Recognition of a MIP1 leucine-zipper protein by a nanobody

The target is a ternary complex factor MIP1 leucine-zipper domain-containing protein from Brassicaceae, possibly a single domain of it: MDLDMIAANLETIEDRLQELEEEKRDSEHALGRLLQHPPALYPELVGQQMQELRNRIRRLEQRISGLLRAKEALIVSGASRVALAFNRDPPGN

The starting nanobody, numbered sequentially along its chain, is: QVQLQESGGGLVQAGGSLRLSCAASGTISSKSVYGWYRQAPGKEREFVATIRGELIIAYADSVKGRFTISRDNAKNTVYLQMNSLKPEDTAVYYCAVKLSYSSTDVYWGQGTQVTVSS

This is the structural model for those sequences.
């Protein structure tokens, strides 16, 4: 994978991470609102909604963690290549 | 044709900071790779840092955690922030650029002296 492809993949991962983090924050806010407003009617439905939000947050956390690992691997690969960028010329004198 | 001009060198006490700048003239893009190298008297020129884009960065082990490379594409300028300076950082610092990673043409600046006193 050349350096330009590494850079493009990193940008894609950054954009996707931002999207997933926003989705996670939205789910956390929705869960927080349900916790702040104790159920008056339909307690089984509210409980199901809360569990669905908890499951969604956990799935989003797993996806975010996977993308962060992919990002780290690409950064390491890019750093190894860019460190050699000038080695073909006489940098030592 | 690319011309590079370093600035920001000088004399500083150990533990101090300096920021080097390298202004580039000519056709420079986000695909270009900038590097900083340094050379102390009697020694070979050594790698300090490289950057491509904003995220693809490498440092020499001797400067990690103390030096930070960055770039400003609007100004065609690359920077080297040097913190926690040590006498062993004393050298002439050179900026270099390749218009792309695969290019064989390397453009070097004239160098700027950095002297770190104890």
């Amino acid at each position: 994978m050349d350096l330009d492809m590494i850079a493009a993949n990193l940008e894609t991962i950054e954009d996707r991470l931002q999207e997933l983090e926003e989705e996670k924050r939205d789910s956390e806010h929705a869960l927080g609102r349900l916790l702040q407003h104790p159920p008056a009617l339909y307690p089984e439905l509210v409980g199901q909604q809360m569990q669905e939000l908890r499951n969604r947050i956990r799935r989003l956390e797993q996806r975010i963690s996977g993308l962060l690992r992919a990002k780290e691997a690409l950064i390491v690969s890019g750093a190894s290549r860019v460190a050699l960028a000038f080695n073909r010329d006489p940098p030592g004198n | 044709q690319v011309q590079l001009q370093e600035s920001g060198g000088g004399l500083v006490q150990a533990g101090g900071s300096l920021r080097l700048s390298c202004a580039a003239s000519g056709t420079i893009s986000s695909k270009s790779v900038y590097g900083w190298y340094r050379q102390a008297p009697g020694k070979e020129r050594e790698f300090v840092a490289t950057i491509r884009g904003e995220l693809i960065i490498a440092y020499a082990d001797s400067v990690k955690g103390r030096f930070t490379i960055s770039r400003d594409n609007a100004k065609n300028t690359v920077y080297l922030q040097m913190n926690s300076l040590k006498p062993e950082d004393t050298a002439v610092y050179y900026c270099a650029v390749k218009l792309s990673y695969s290019s064989t043409d390397v453009y070097w600046g004239q160098g700027t002296q950095v002297t770190v006193s104890s």

Every structure and binding outcome described here is predicted by computation, not measured.

Round 1 introduces Y34F+L55M+Y101E, and predicted binding is stronger. In CDR3, Tyr101 lies against target Leu3, Arg81 and Ala85 and hydrogen-bonds to the Arg81 backbone. Glu101 gives up Ala85 but forms a salt bridge with Arg81 and a hydrogen bond to the Leu3 backbone. In CDR2, Met55 keeps leucine's contact with target Leu10 and also reaches Glu14, while CDR1 position 34 only grazes target Phe86 either way. Charge pairing and longer reach are both plausible causes, though the round cannot separate them. This variant becomes the template.

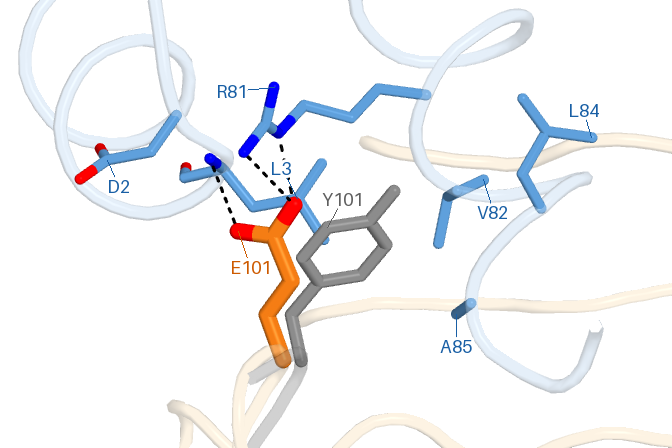
Y101E near target Leu3, Arg81 and Ala85, with the old side chain gray, the new one orange and target residues blue. Throughout, dashed lines are the polar contacts of just the one model drawn; a bond that most other predictions lack is treated as absent in the text.

With I57G+A58G+S102E in round 2, predicted binding is much weaker, and no reliable pose emerges. In the template, Ala58 of CDR2 rests on target Ala79 and Ala83, Ile57 brushes Ala79 and Val82, and Ser102 of CDR3 has no steady partner. Consecutive glycines remove nonpolar surface and may loosen the backbone, although the added charge could also matter.

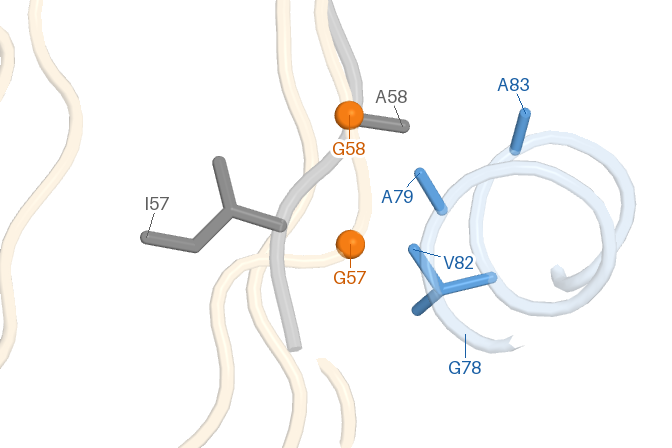
I57G and A58G, overlaid on the template pose, with target Gly78, Ala79, Val82 and Ala83.

Round 3 tests K98R alone and gives stronger predicted binding. Lys98 in CDR3 hydrogen-bonds to the backbone of target Ala85 and lies against Phe86. Arg98 bonds to the backbones of both and leans on target Arg88 despite their like charges. Framework Tyr37 gains hydrogen bonds to the target's Phe86 backbone and Asn87, while Thr50 loses its bond to the target's Val82 backbone. The guanidinium group, with its several donors, probably suits the exposed backbone of this loop. Arg98 joins the template.

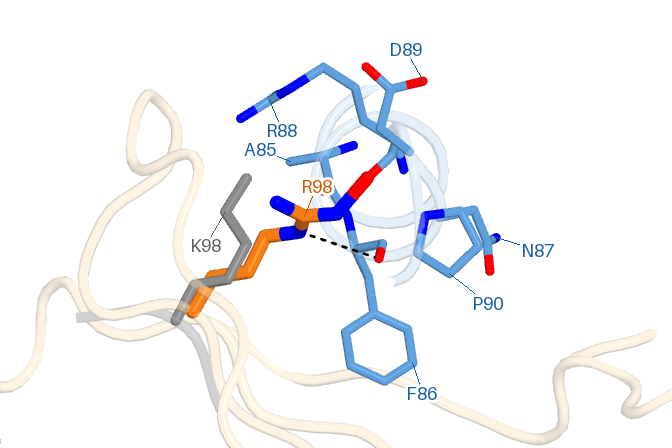
K98R beside the target loop from Ala85 to Pro90.

For G35D+A96L+E101L, in round 4, predicted binding is far weaker and the pose is uncertain. The template's Ala96 touches target Phe86 and Gly35 lies at its edge, so larger residues may crowd the ring, and aspartate would bring a charge beside it. Leu101 also cannot form the salt bridge with target Arg81. Any of these could be responsible.

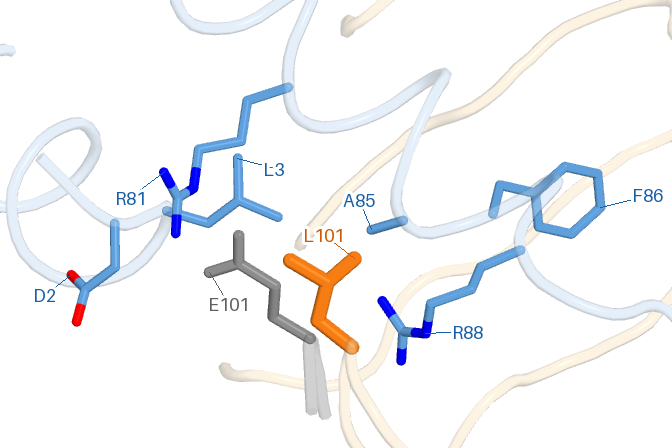
E101L, overlaid on the template pose, near target Leu3, Arg81 and Ala85.

Round 5 combines T50I+R52H+S102T, and predicted binding is again much weaker. The nanobody adopts a different pose. In CDR2, Thr50 on target Val82 and Phe86 becomes Ile50 on Ile75 and Ala79. Arg52, which covers target Leu3 and pairs with Asp4, becomes His52 against Ile75, and position 102 moves from near target Arg88 to Ala7. Shorter and mostly neutral, histidine is a poor substitute in a salt bridge, which may help explain the move.

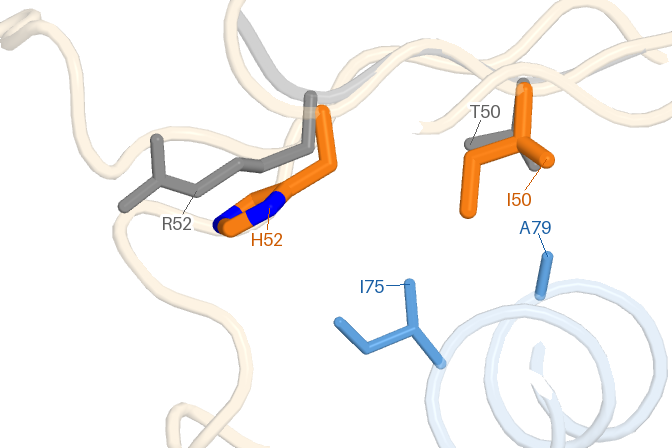
T50I and R52H with target Ile75 and Ala79, the template overlaid on the new pose.

The single mutation I51W in round 6 makes predicted binding far weaker, leaving no dependable pose. Ile51 in CDR2 scarcely reaches target Val82, so lost contact explains little. The bulky indole may instead disturb the nanobody's own packing in this template.

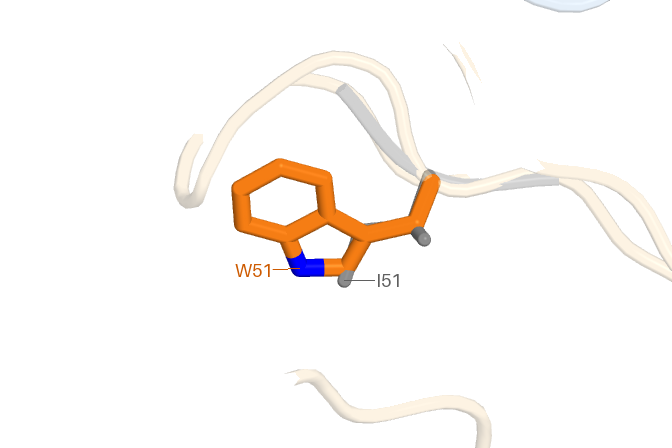
I51W overlaid on the template pose, with no target residue near enough to draw.

Round 7 makes I57R, and predicted binding is much weaker, with the placement unresolved. Ile57 only skims target Ala79 and Val82. A charge may be unwelcome beside these nonpolar residues, or the branched isoleucine may support the shape of CDR2.

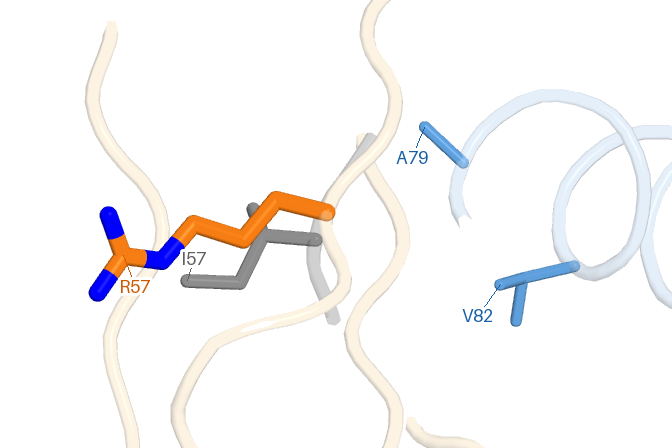
I57R beside target Ala79 and Val82.

Weaker predicted binding follows T104P in round 8. Neither residue at this CDR3 position holds a steady target contact. Elsewhere, Tyr37 loses its hydrogen bonds to target Phe86 and Asn87, Phe47 trades target Phe86 for Ala83, and Val33 gains target Val82 and Ala85. Proline's constrained backbone may reshape the loop and so alter the fit from a distance.

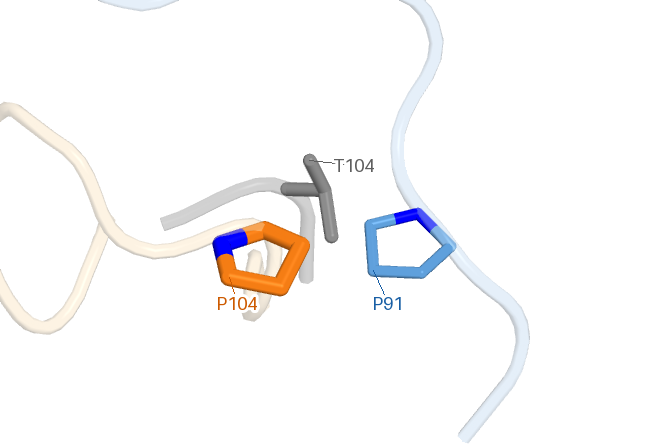
T104P near target Pro91.

In round 9, V33Q+G35D+S102F leaves predicted binding far weaker and yields no trustworthy pose. Val33 of CDR1 lies on target Phe86, so glutamine there and aspartate at 35 would make the ring's surroundings more polar. Phe102 adds bulk where serine just reaches target Arg88. G35D recurs from round 4, which makes it suspect without isolating it.

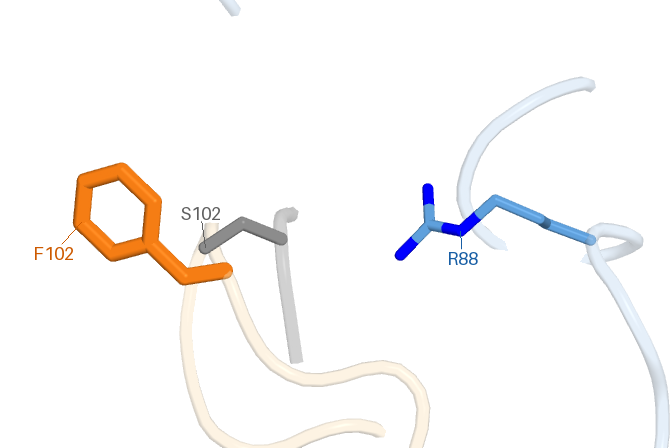
S102F, overlaid on the template pose, near target Arg88.

Round 10 pairs I56H+V106I, and predicted binding is much weaker, with no settled pose. Ile56 of CDR2 sits among target Leu3, Ile6, Ala7, Gly78 and Val82, bridging two helices, whereas Val106 of CDR3 has no steady contact in this template. A polar imidazole in that nonpolar patch is the likelier cause.

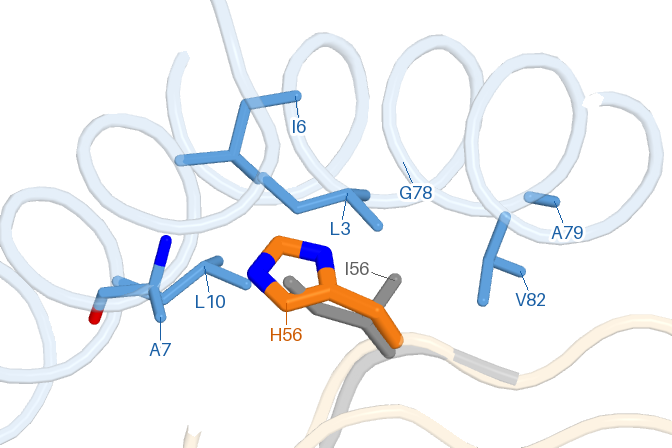
I56H, overlaid on the template pose, among target Leu3, Ile6, Ala7, Leu10, Gly78 and Val82.

With K31T+I51V+R52K in round 11, predicted binding is far weaker and the model cannot place the nanobody reliably. Lys31 of CDR1 and Arg52 both form salt bridges with target Asp4. Threonine removes one charge, and lysine keeps the other with less reach and fewer hydrogen-bond donors. The grip on Asp4 may suffer, though an effect of Val51 cannot be excluded.

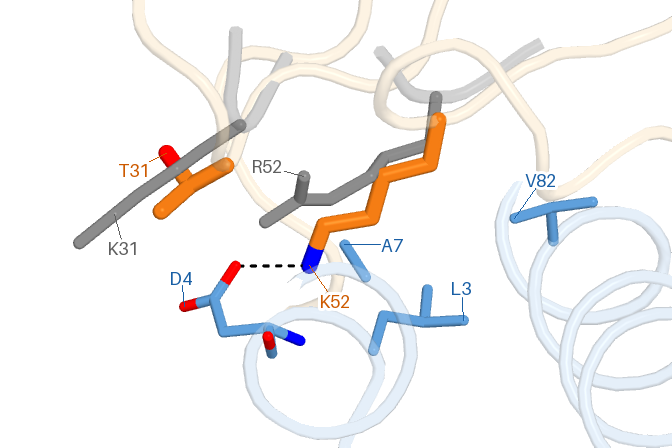
K31T and R52K near target Leu3, Asp4, Ala7 and Val82.

Round 12 tests S103P, for which predicted binding is much weaker and the pose undetermined. The backbone of Ser103 in CDR3 hydrogen-bonds to target Arg88. Proline lacks an amide hydrogen and restricts the chain, and either feature could disrupt that bond.

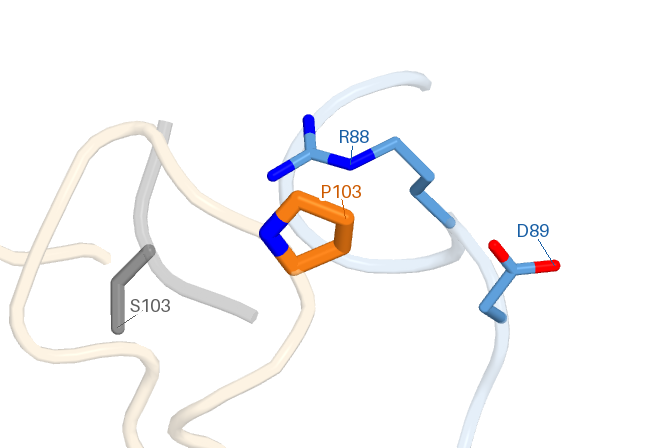
S103P, overlaid on the template pose, beside target Arg88 and Asp89.

Round 13 brings V33I+I51W, and predicted binding is stronger. Where Val33 meets only target Phe86, Ile33 also touches Leu3 and Ala85. Trp51, like isoleucine, barely reaches target Val82. Thr50 regains its bond to the Val82 backbone and Ile56 gains target Leu10, while Tyr37 loses its hydrogen bonds. Since I51W alone gives much weaker predicted binding, its effect evidently depends on position 33. Fuller nonpolar packing by Ile33 may be the reason, but V33I is not tested alone. Both mutations enter the template.

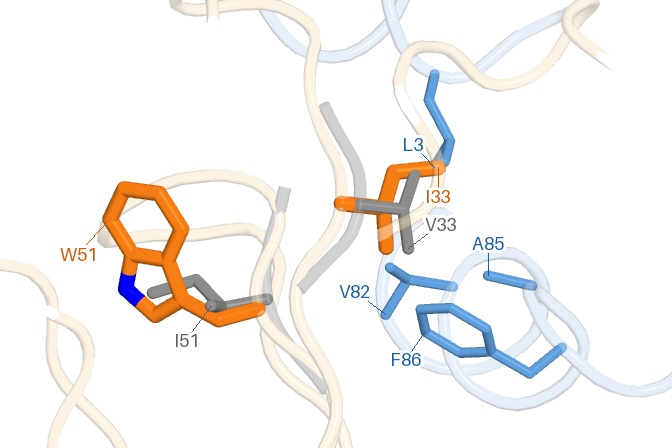
V33I and I51W with target Leu3, Val82, Ala85 and Phe86.

Predicted binding is weaker for I56L+R98K in round 14. Leu56 keeps target Ile6, Ala7, Leu10 and Gly78 but loses Val82, and Ile33 slips off target Leu3. Lys98 matches arginine's contacts with target Ala85 and Phe86. Isoleucine's branching may fit the helices better, but the return to lysine could also account for the result.

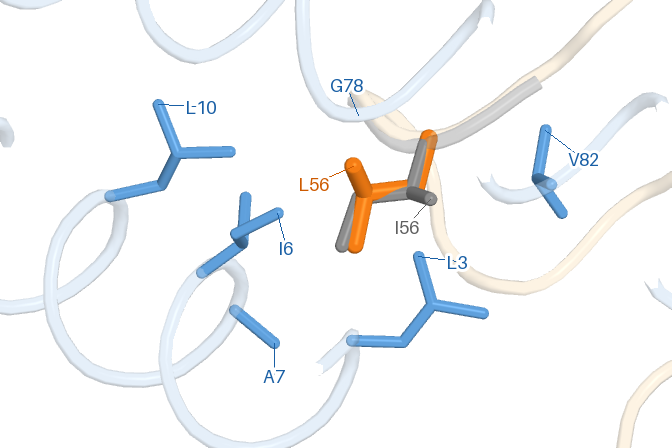
I56L among target Leu3, Ile6, Ala7, Leu10, Gly78 and Val82.

Round 15 restores two starting residues through M55L+R98K, and predicted binding is weaker. Leu55 stays on target Leu10 but exchanges Glu14 for Ile75. Lys98 again preserves the Ala85 bond and Phe86 contact, so the contacts do not show why it might cost anything. The shared R98K fits the preference for arginine in round 3 and leaves the value of Met55 unresolved.

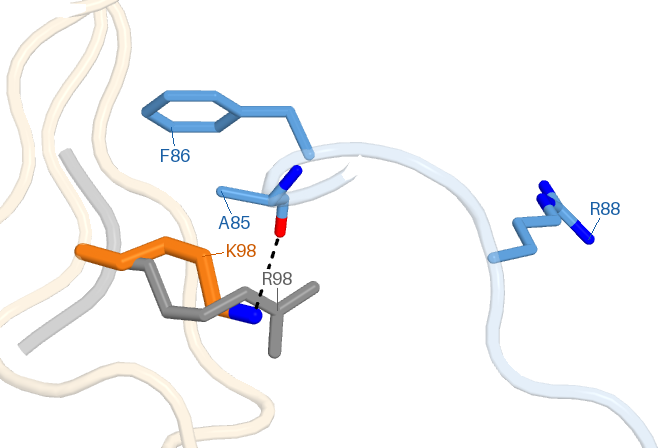
R98K beside target Ala85, Phe86 and Arg88.

For I57M+S102T in round 16, predicted binding is far weaker. The pose shifts and neither new residue keeps a steady contact. Ile33 loses target Phe86, and Met55 loses target Glu14. Glycine, arginine and methionine at 57 all accompany large predicted losses, suggesting a structural role for isoleucine, though only arginine is tested alone.

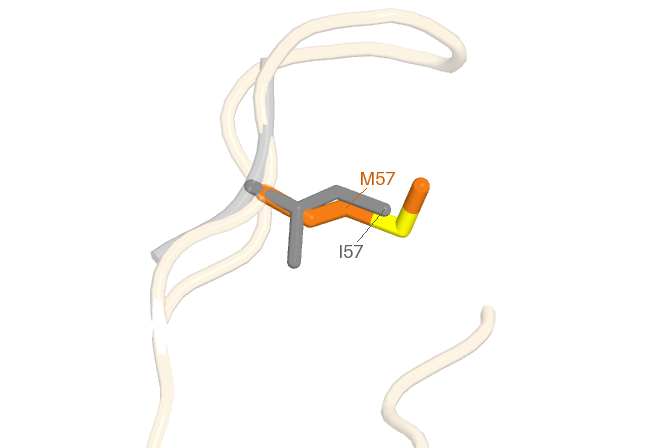
I57M, with the template overlaid on the new pose and no target residue near enough to draw.

Round 17 makes K31N+R98M, giving much weaker predicted binding and no credible pose. Asn31 cannot form a salt bridge with target Asp4, and the methionine side chain cannot donate a hydrogen bond to the target's Ala85 backbone. Relief of the like-charge pairing with target Arg88 apparently does not compensate.

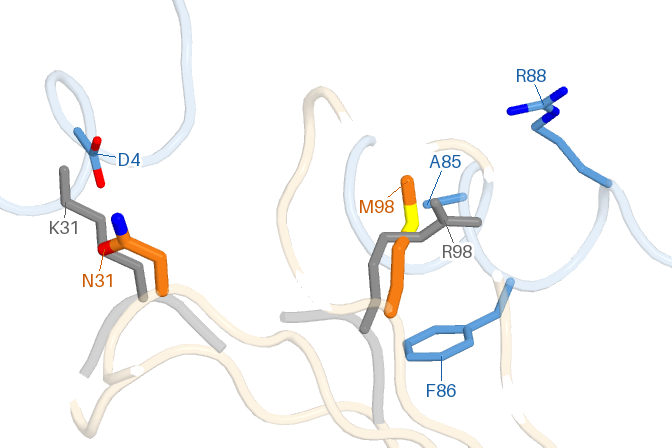
K31N and R98M near target Asp4, Ala85, Phe86 and Arg88.

The best design is the round 13 template, carrying V33I+Y34F+I51W+L55M+K98R+Y101E. Its modelled interface is confident, and its predicted binding is far stronger than that of the starting nanobody. Its sequence is: QVQLQESGGGLVQAGGSLRLSCAASGTISSKSIFGWYRQAPGKEREFVATWRGEMIIAYADSVKGRFTISRDNAKNTVYLQMNSLKPEDTAVYYCAVRLSESSTDVYWGQGTQVTVSS

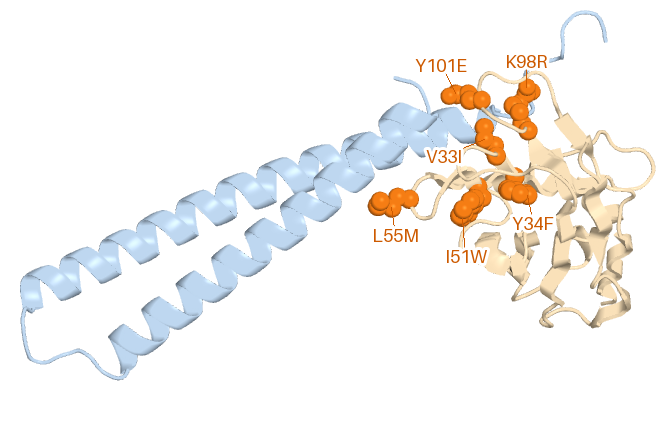
The final complex, with the target pale blue, the nanobody pale orange and the changed side chains as orange spheres.

Against this target, the predictions favor a nonpolar center with polar anchors around it. Target Phe86 is enclosed by the binder's Ile33, Tyr37, Thr50, Ala96, Arg98 and Val106, with Gly35 left small. The target helices suit a branched aliphatic residue at binder position 56, a nonpolar one at 55 and alanine at 58. The favored anchors are Lys31 and Arg52 for target Asp4, Glu101 for target Arg81, and Thr50 and Arg98 for the target backbone at Val82 and Ala85. Arginine over lysine at 98 is the one gain isolated as a single mutation; several other preferences rest on combined changes.

The predictions disfavor removing those charges, crowding target Phe86 or surrounding it with more polar groups, and placing proline at binder positions 103 or 104. They also favor keeping Ile57 despite its slight contact, and support Trp51 only together with Ile33.